Substitutions in a minibinder against a Gilvimarinus nucleoside diphosphate kinase regulator

The target is the nucleoside diphosphate kinase regulator from Gilvimarinus, or possibly one domain of it.

Target sequence: MAVKKPKIVVSQDVYETLCRMIDARDGDPAAELLLDELERAKRVKPGKLPRDVVTVNSKVTFVVQSTSKSYTYQLVYPQHVSGNAQALSVFSPAGSALLGLSPGQSIDWPVKSGQSSVIEVTTVEPPEKG

Starting binder sequence: SREERIIDKFANKLIYEVKANLKNLSVEIALKILRMVVKKMRKEGVSEKLIREILKEFLLRADMFFNEKVVKILEKALKEFYKEQ

This is the structural model for those sequences.
């Protein structure tokens, strides 16, 4: 059975912003993978994105099943990583994996130290403008 | 627990230092980061057993934040760090 992220839902404004950033990162494998996800995504108008779907500026709590440890990070655009220790770039491995998930959803996330792990989203705090 | 808070404190400090040096990161710079933070752990009385747990958690978090190239640099630096001990 293929390990594949499900089709995600993104708002049109986030879609457009990420596409511009991907264009500026020509040759970046992380950007290419994110583009593949965005091309398959359902796009909705700003304000129509379900409030419990992970998007940029969401605060996401997730559990790594192998360790049962919980982590809470804010998903951000790359330029907003600096100065925030709890910020997770949307282009980072975990950030791109979390984008578009909702509480209760899981995804296999390969740990580069030779083990894979399942992460499960437990809560999503939407961006304040929500 | 108190041990979990210590682990979180120093794992976060290691991630922060890698982020601050990301543009120019090398095995030698990563090794300098490891030496600096472990020296601080020892000065604060953190046990050698707990230091190993902190470094393990650091690598787990590193997989979340950094691409494969960066993680490989950190793993190599950690191997070199342990050879020095």
């Amino acid at each position: 059975m293929a390990v594949k992220k499900p089709k995600i839902v993104v708002s049109q404004d986030v879609y457009e912003t990420l596409c511009r950033m991907i264009d500026a990162r020509d040759g970046d494998p992380a950007a290419e993978l994110l583009l593949d996800e965005l091309e398959r995504a359902k796009r909705v108008k700003p304000g129509k994105l379900p409030r419990d779907v992970v998007t940029v500026n969401s605060k996401v709590t997730f559990v790594v099943q192998s360790t049962s440890k919980s982590y809470t990070y804010q998903l951000v655009y790359p330029q907003h990583v600096s100065g925030n220790a709890q910020a997770l770039s949307v282009f980072s491995p975990a950030g791109s994996a979390l984008l578009g998930l909702s509480p209760g959803q899981s995804i296999d996330w390969p740990v580069k130290s030779g083990q894979s792990s399942v992460i499960e989203v437990t809560t999503v705090e939407p961006p304040e403008k929500g | 627990s108190r041990e979990e808070r210590i682990i979180d404190k120093f794992a976060n400090k290691l991630i922060y230092e890698v982020k601050a040096n990301l543009k120019n990161l090398s095995v030698e710079i990563a090794l300098k980061i490891l030496r600096m933070v472990v020296k601080k752990m020892r000065k604060e009385g953190v046990s050698e057993k707990l230091i190993r747990e902190i470094l393990k958690e650091f690598l787990l978090r590193a997989d979340m934040f950094f691409n494969e190239k960066v993680v490989k640099i950190l793993e190599k630096a950690l191997k070199e760090f342990y050879k020095e001990q």

All structures and binding outcomes here are computed predictions of the interface, and none has been tested by experiment.

Candidate 1 carries R61→H in binder helix 3 and is predicted to bind far more weakly than the starting design. R61 lies against the ring of target Y71, whereas the histidine variant cannot be placed reliably on the target. The shorter side chain may be unable to cover the ring as arginine does. The starting design remains the incumbent, the best design so far.

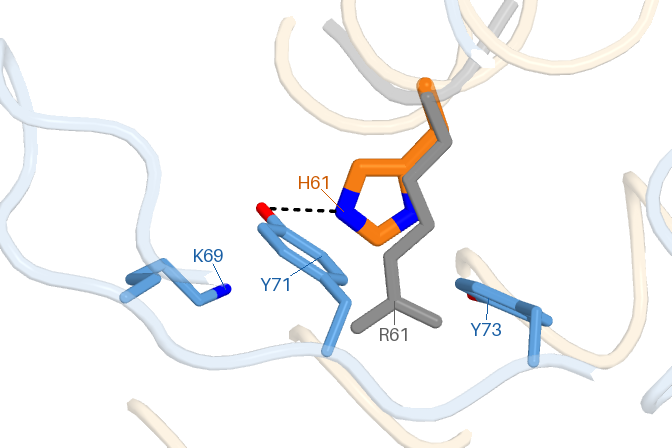
R61→H beside target K69, Y71 and Y73, with the old side chain in gray, the new one in orange and target residues in blue. Dashes in these pictures mark polar contacts in a single prediction; only those that persist from model to model count as bonds in the text.

Candidate 2, with D63→W in helix 3, leaves predicted binding about the same. D63 only grazes the target, while tryptophan rests on target P110, V111, K112 and S113. Binder L60 gains contact with target Y71, but binder E68 stops packing against target K112. Extra bulk against this largely loop surface apparently adds little, and it is not retained.

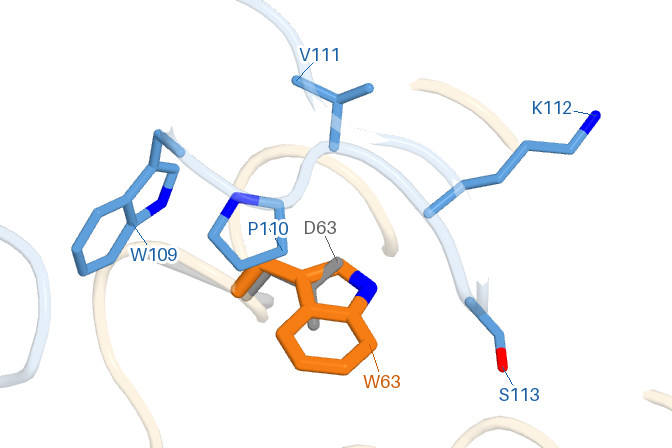
D63→W beside target W109, P110, V111, K112 and S113.

Candidate 3 combines K19→Q in helix 1 with V71→A and E75→Y in helix 4, and is expected to be a stronger binder. Glutamine gives up the hydrogen bond from K19 to the backbone of target A87, while binder A71 and Y75 both settle against target K112, whose long aliphatic stem suits nonpolar neighbors. Elsewhere, binder Y16 meets target G83, F65 reaches target A85, and the backbone of M64 hydrogen-bonds to target S92. The benefit may come from this broader fit and cannot be assigned to one substitution. All three pass into the new incumbent.

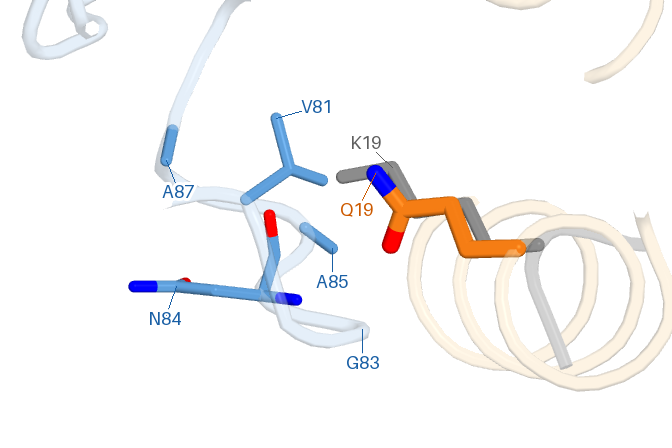
K19→Q beside target V81, G83, N84, A85 and A87.

Candidate 4 introduces Y16→F in helix 1 and E57→L and L60→M in helix 3, at a large predicted loss. No dependable binding arrangement emerges. In the incumbent, Y16 touches target G83, L60 touches target W109, and E57 forms a salt bridge with target K69 and a hydrogen bond with target Y71. Leucine can make neither polar interaction, a plausible cause, although the other substitutions may contribute. The incumbent stands.

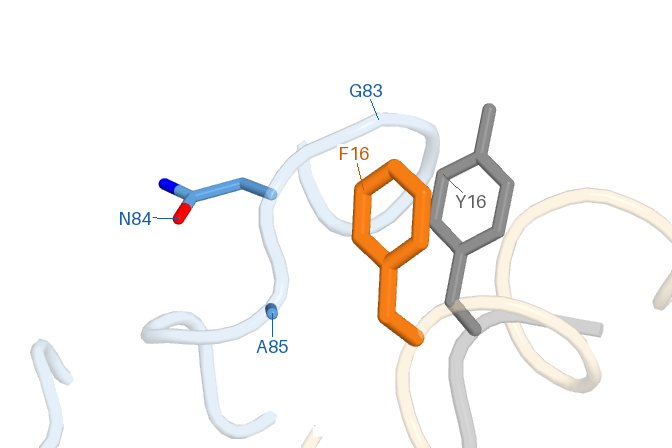
Y16→F beside target G83, N84 and A85.

With D63→E, F65→K and Y75→E, candidate 5 is predicted to bind more weakly. F65, in helix 3, lies on target Y73, A85 and L88. Lysine keeps the L88 contact and hydrogen-bonds to the backbone of target N84 and A87, but leaves Y73. E63 retains only packing on target K112, dropping the incumbent's contacts with target W109 and V111 and its hydrogen bond to the K112 backbone. Binder E75 forms a salt bridge with K112. The new polar interactions seem not to repay what is lost, and the set is discarded.

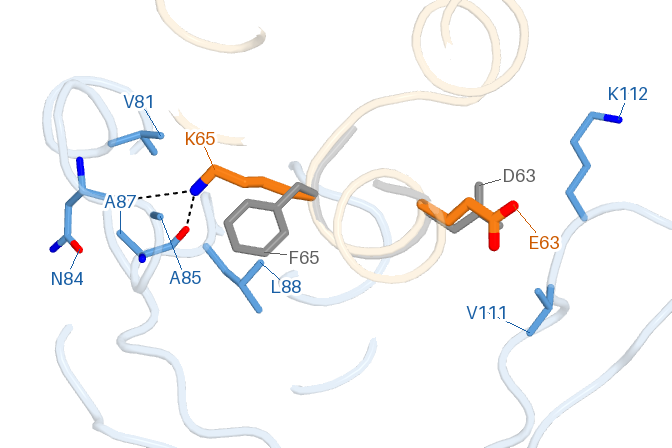
F65→K and D63→E beside target V81, N84, A85, A87, L88, V111 and K112.

In candidate 6, F65→L alone is predicted to be harmless, though no improvement. Leucine preserves the contacts with target Y73 and L88 while giving up A85. Binder Q19 gains contact with target V81, and binder A71 parts from target K112. This hydrophobic patch therefore appears not to need an aromatic partner. The incumbent keeps F65.

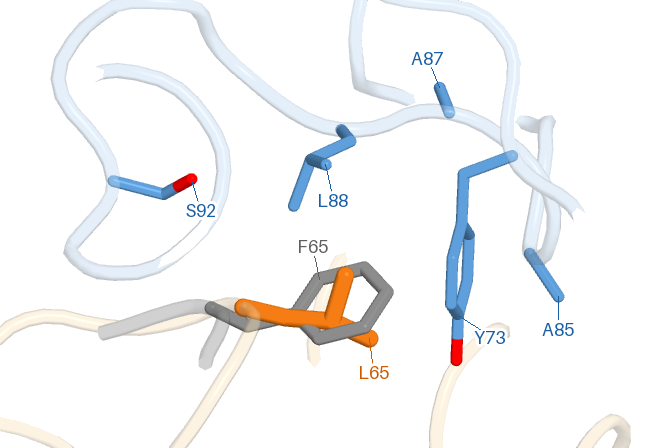
F65→L beside target Y73, A85, A87, L88 and S92.

Candidate 7 pairs D63→K with F65→Y, and its predicted binding is much weaker. Tyrosine keeps the packing of phenylalanine and adds hydrogen bonds to the backbone of target A85 and A87. K63 exchanges the aspartate's contacts for a hydrogen bond to the backbone of target V111. Meanwhile, binder M64 loses its bond to target S92, and binder E68 and A71 no longer pack on target K112. Accommodating the hydroxyl may shift the binder unfavorably, but this pair alone cannot establish that. Neither substitution is kept.

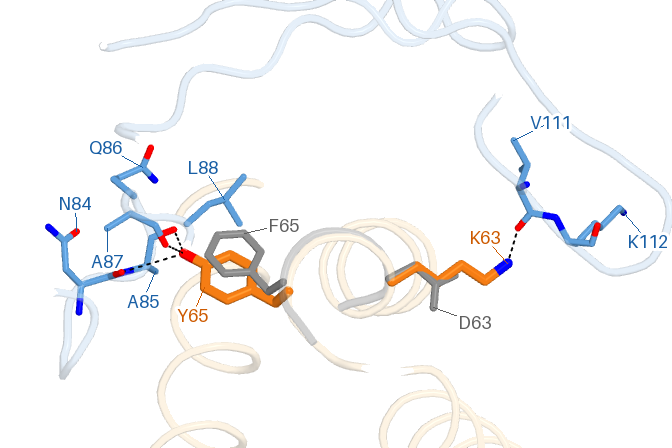
F65→Y and D63→K beside target N84, A85, Q86, A87, L88, V111 and K112.

Candidate 8 carries only D63→K, with essentially no change in predicted binding. Lysine merely brushes target P93 and W109, and the aspartate's interactions with target V111 and K112 disappear. The bond from binder M64 to target S92 and the contact of binder A71 with K112 also go, so these all seem dispensable. By inference, the loss in candidate 7 arises from Y65, alone or together with K63. The incumbent is unchanged.

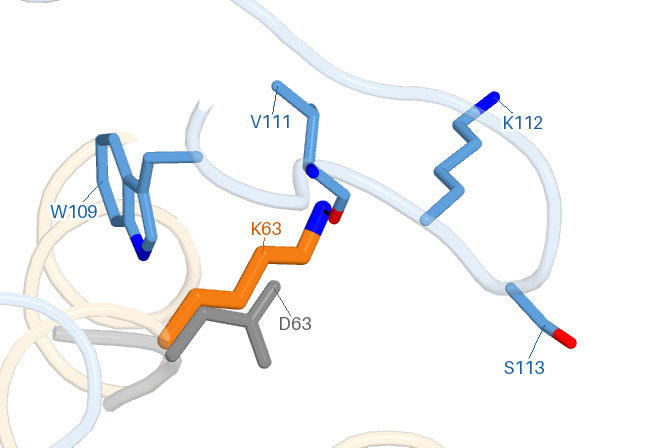
D63→K beside target W109, V111, K112 and S113.

Candidate 9, bearing R61→H and E68→Q, is expected to be a far weaker binder. It yields no trustworthy model of the complex. The substitutions remove the arginine that rests on target Y71 and the helix 4 charge that pairs with target K112. Because R61→H did comparable damage alone in the starting design, it probably suffices here, leaving the effect of Q68 unknown. Both are dropped.

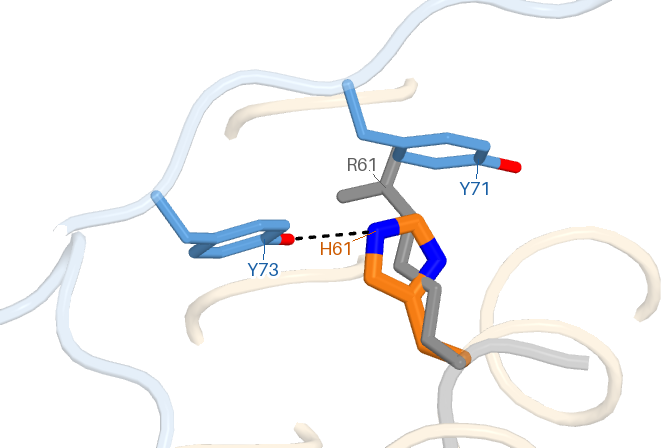
R61→H beside target Y71 and Y73.

For candidate 10, E57→F and M64→S together bring a large predicted loss. Again the binder has no well-defined position. M64 normally sits among target F62, Y71, A94 and W109, with a backbone-to-backbone hydrogen bond to A94, and serine is probably too small and polar to fill this aromatic pocket. Phenylalanine at binder position 57 also cannot reproduce the glutamate's bonds to target K69 and Y71. Either change could be responsible, and the incumbent stays.

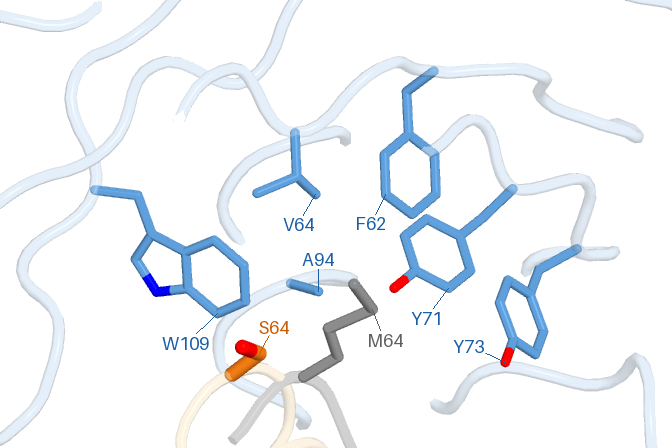
M64→S beside target F62, V64, Y71, Y73, A94 and W109.

Candidate 11 contains Y16→R, F65→Y and E68→R and is predicted to be much weaker in binding. R16 preserves the contact with target G83, and Y65 hydrogen-bonds to the backbone of target N84, A85 and A87. R68 puts a positive charge where glutamate paired with target K112 and makes no lasting contact, while binder A71 also leaves K112. Charge repulsion, the tyrosine or both may be at fault. Added hydrogen bonds again fail to rescue a candidate with Y65, and none of these changes is adopted.

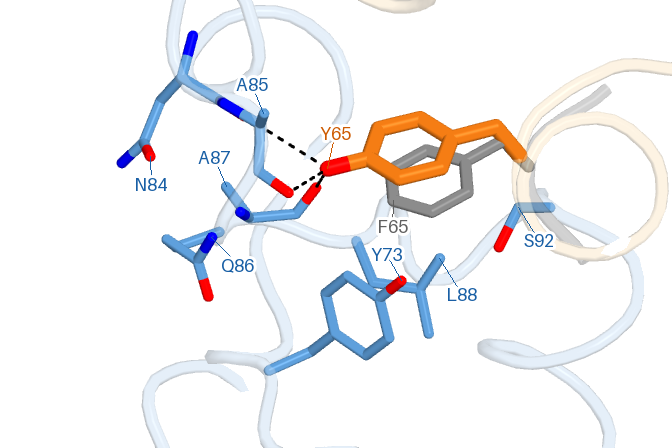
F65→Y beside target Y73, N84, A85, Q86, A87, L88 and S92.

Candidate 12 makes the adjacent substitutions M64→L and F65→L, and is predicted to bind more tightly. L64 keeps the pocket contacts with target F62, Y71, A94 and W109 and the backbone bond to A94, though not the bond to S92. L65 lies on target Y73 and L88. Binder L60 now meets target K69, while binder E68 and A71 cease to pack on target K112. Since F65→L alone was neutral, the gain probably comes from L64, possibly in concert with L65. Branched and less flexible than methionine, leucine may fit the pocket more snugly. This candidate becomes the incumbent.

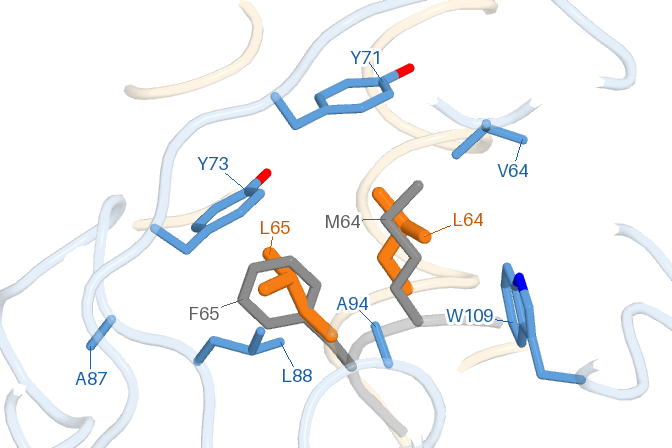
M64→L and F65→L beside target V64, Y71, Y73, A87, L88, A94 and W109.

The L65→M substitution of candidate 13 makes little difference to predicted binding. Methionine covers target Y73 and L88 just as leucine does, consistent with a patch that accepts sizeable nonpolar side chains of several shapes. L65 is retained.

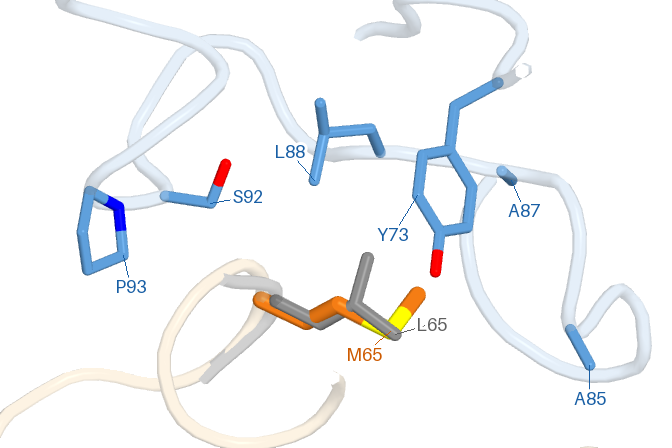
L65→M beside target Y73, A85, A87, L88, S92 and P93.

In candidate 14, I15→V and L65→S are together predicted to be very harmful. Valine in helix 1 maintains the isoleucine's contact with target A85, but serine scarcely reaches target Y73 and L88. Binder L64 picks up a contact with Y73, and binder L60 loses target K69. Uncovering the hydrophobic patch is the likelier cause, although the substitutions are not tested separately. The incumbent is kept.

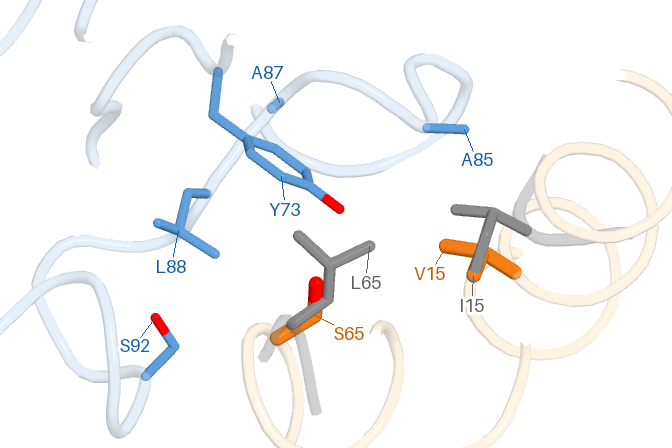
L65→S and I15→V beside target Y73, A85, A87, L88 and S92.

Candidate 15, with Y16→Q and L65→Y, is expected to be a weaker binder. Q16 contacts target A85 in place of G83. Y65 still covers target Y73 and L88 and bonds to the backbone of A85 and A87, but binder I15 loses its contact with A85 and binder Q19 its hydrogen bond to the backbone of target N84. The tyrosine may disturb the seating of helix 1 on this loop, though Q16 could share responsibility. The pair is set aside.

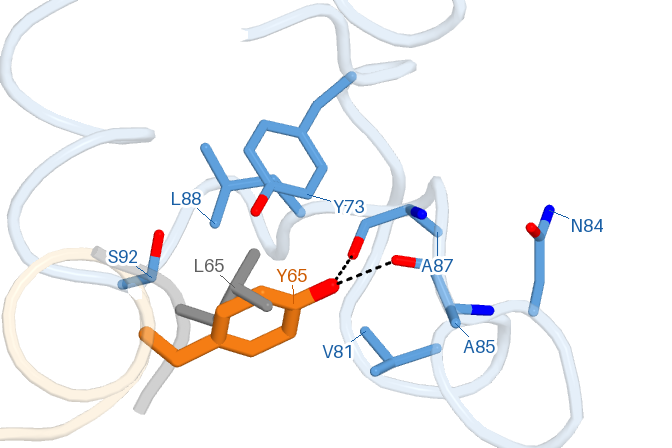
L65→Y beside target Y73, V81, N84, A85, A87, L88 and S92.

Predicted binding is also weaker for candidate 16, which combines Q19→K, D63→E and L65→Q. K19 hydrogen-bonds to the backbone of target N84 and A87 but lacks the glutamine's packing on target V81. Binder position 63 is marginal to the interface both before and after. Q65 stays on target Y73 and L88 and adds a hydrogen bond to Y73, which may not offset the cost of stripping water from an amide at a nonpolar site. The individual effects are unresolved, and the incumbent remains.

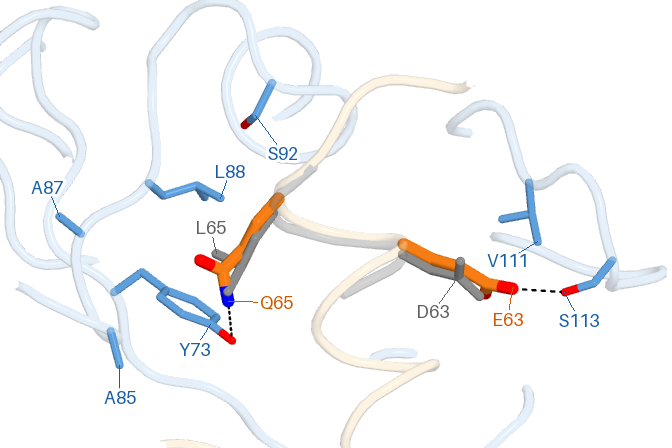
L65→Q and D63→E beside target Y73, A85, A87, L88, S92, V111 and S113.

Candidate 17 carries Y16→E and gives a predicted gain. Glutamate rests on target A85, whereas tyrosine rested on G83, and binder Q19 gains a hydrogen bond to the G83 backbone. Removing the ring may let helix 1 fit this loop better. Q16 also reached A85, in the company of Y65, and no salt bridge appears for E16, so the contacts do not show whether the charge matters. The substitution is carried forward.

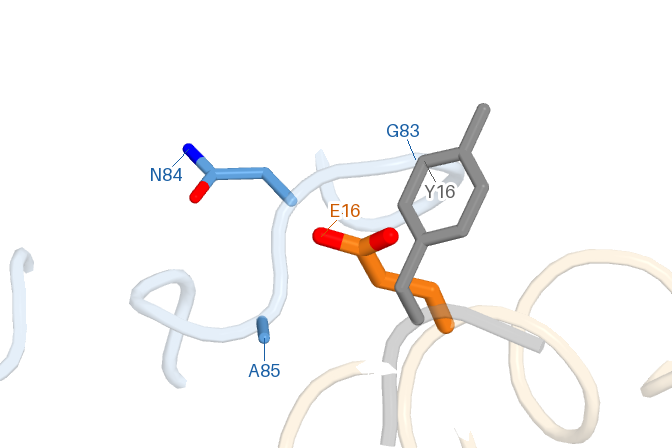
Y16→E beside target G83, N84 and A85.

Candidate 17 is the best design overall and is predicted to bind far more tightly than the starting design, with a confidently modelled interface. It differs from the start by Y16→E, K19→Q, M64→L, F65→L, V71→A and E75→Y.

Final binder sequence: SREERIIDKFANKLIEEVQANLKNLSVEIALKILRMVVKKMRKEGVSEKLIREILKEFLLRADLLFNEKVAKILYKALKEFYKEQ

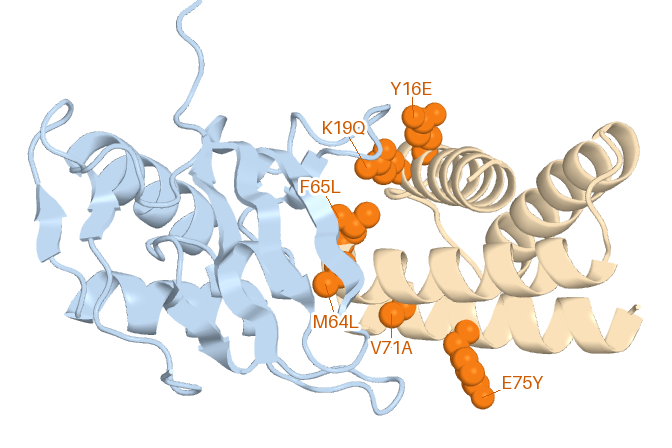
The final complex, with the target in pale blue, the binder in pale orange and side chains that differ from the start as orange spheres.

The predictions favor an interface centered on binder helix 3. Position 64 is best served by leucine in the pocket of target F62, Y71, A94 and W109, with its backbone bonded to A94. Position 65 calls for a nonpolar side chain over target Y73 and L88, whether leucine, methionine or phenylalanine. Beside these, the models favor R61 on target Y71 and E57 paired with target K69 and Y71, although E57 is only ever replaced alongside other residues. Binder L60 also lies against K69.

On the target loop from V81 to A85, the favored arrangement places binder N12, I15 and E16 against A85, with Q19 resting on V81 and hydrogen-bonding to the backbone of G83 and N84. Binder K72 touches target K112, but contacts in that region come and go, and binder position 63 accepts tryptophan or lysine without benefit. The predictions argue against histidine at binder position 61 and, on the evidence of combined substitutions, against serine at 64, removal of the charge at 57, and serine, glutamine, lysine or tyrosine at 65, even where a polar group adds hydrogen bonds.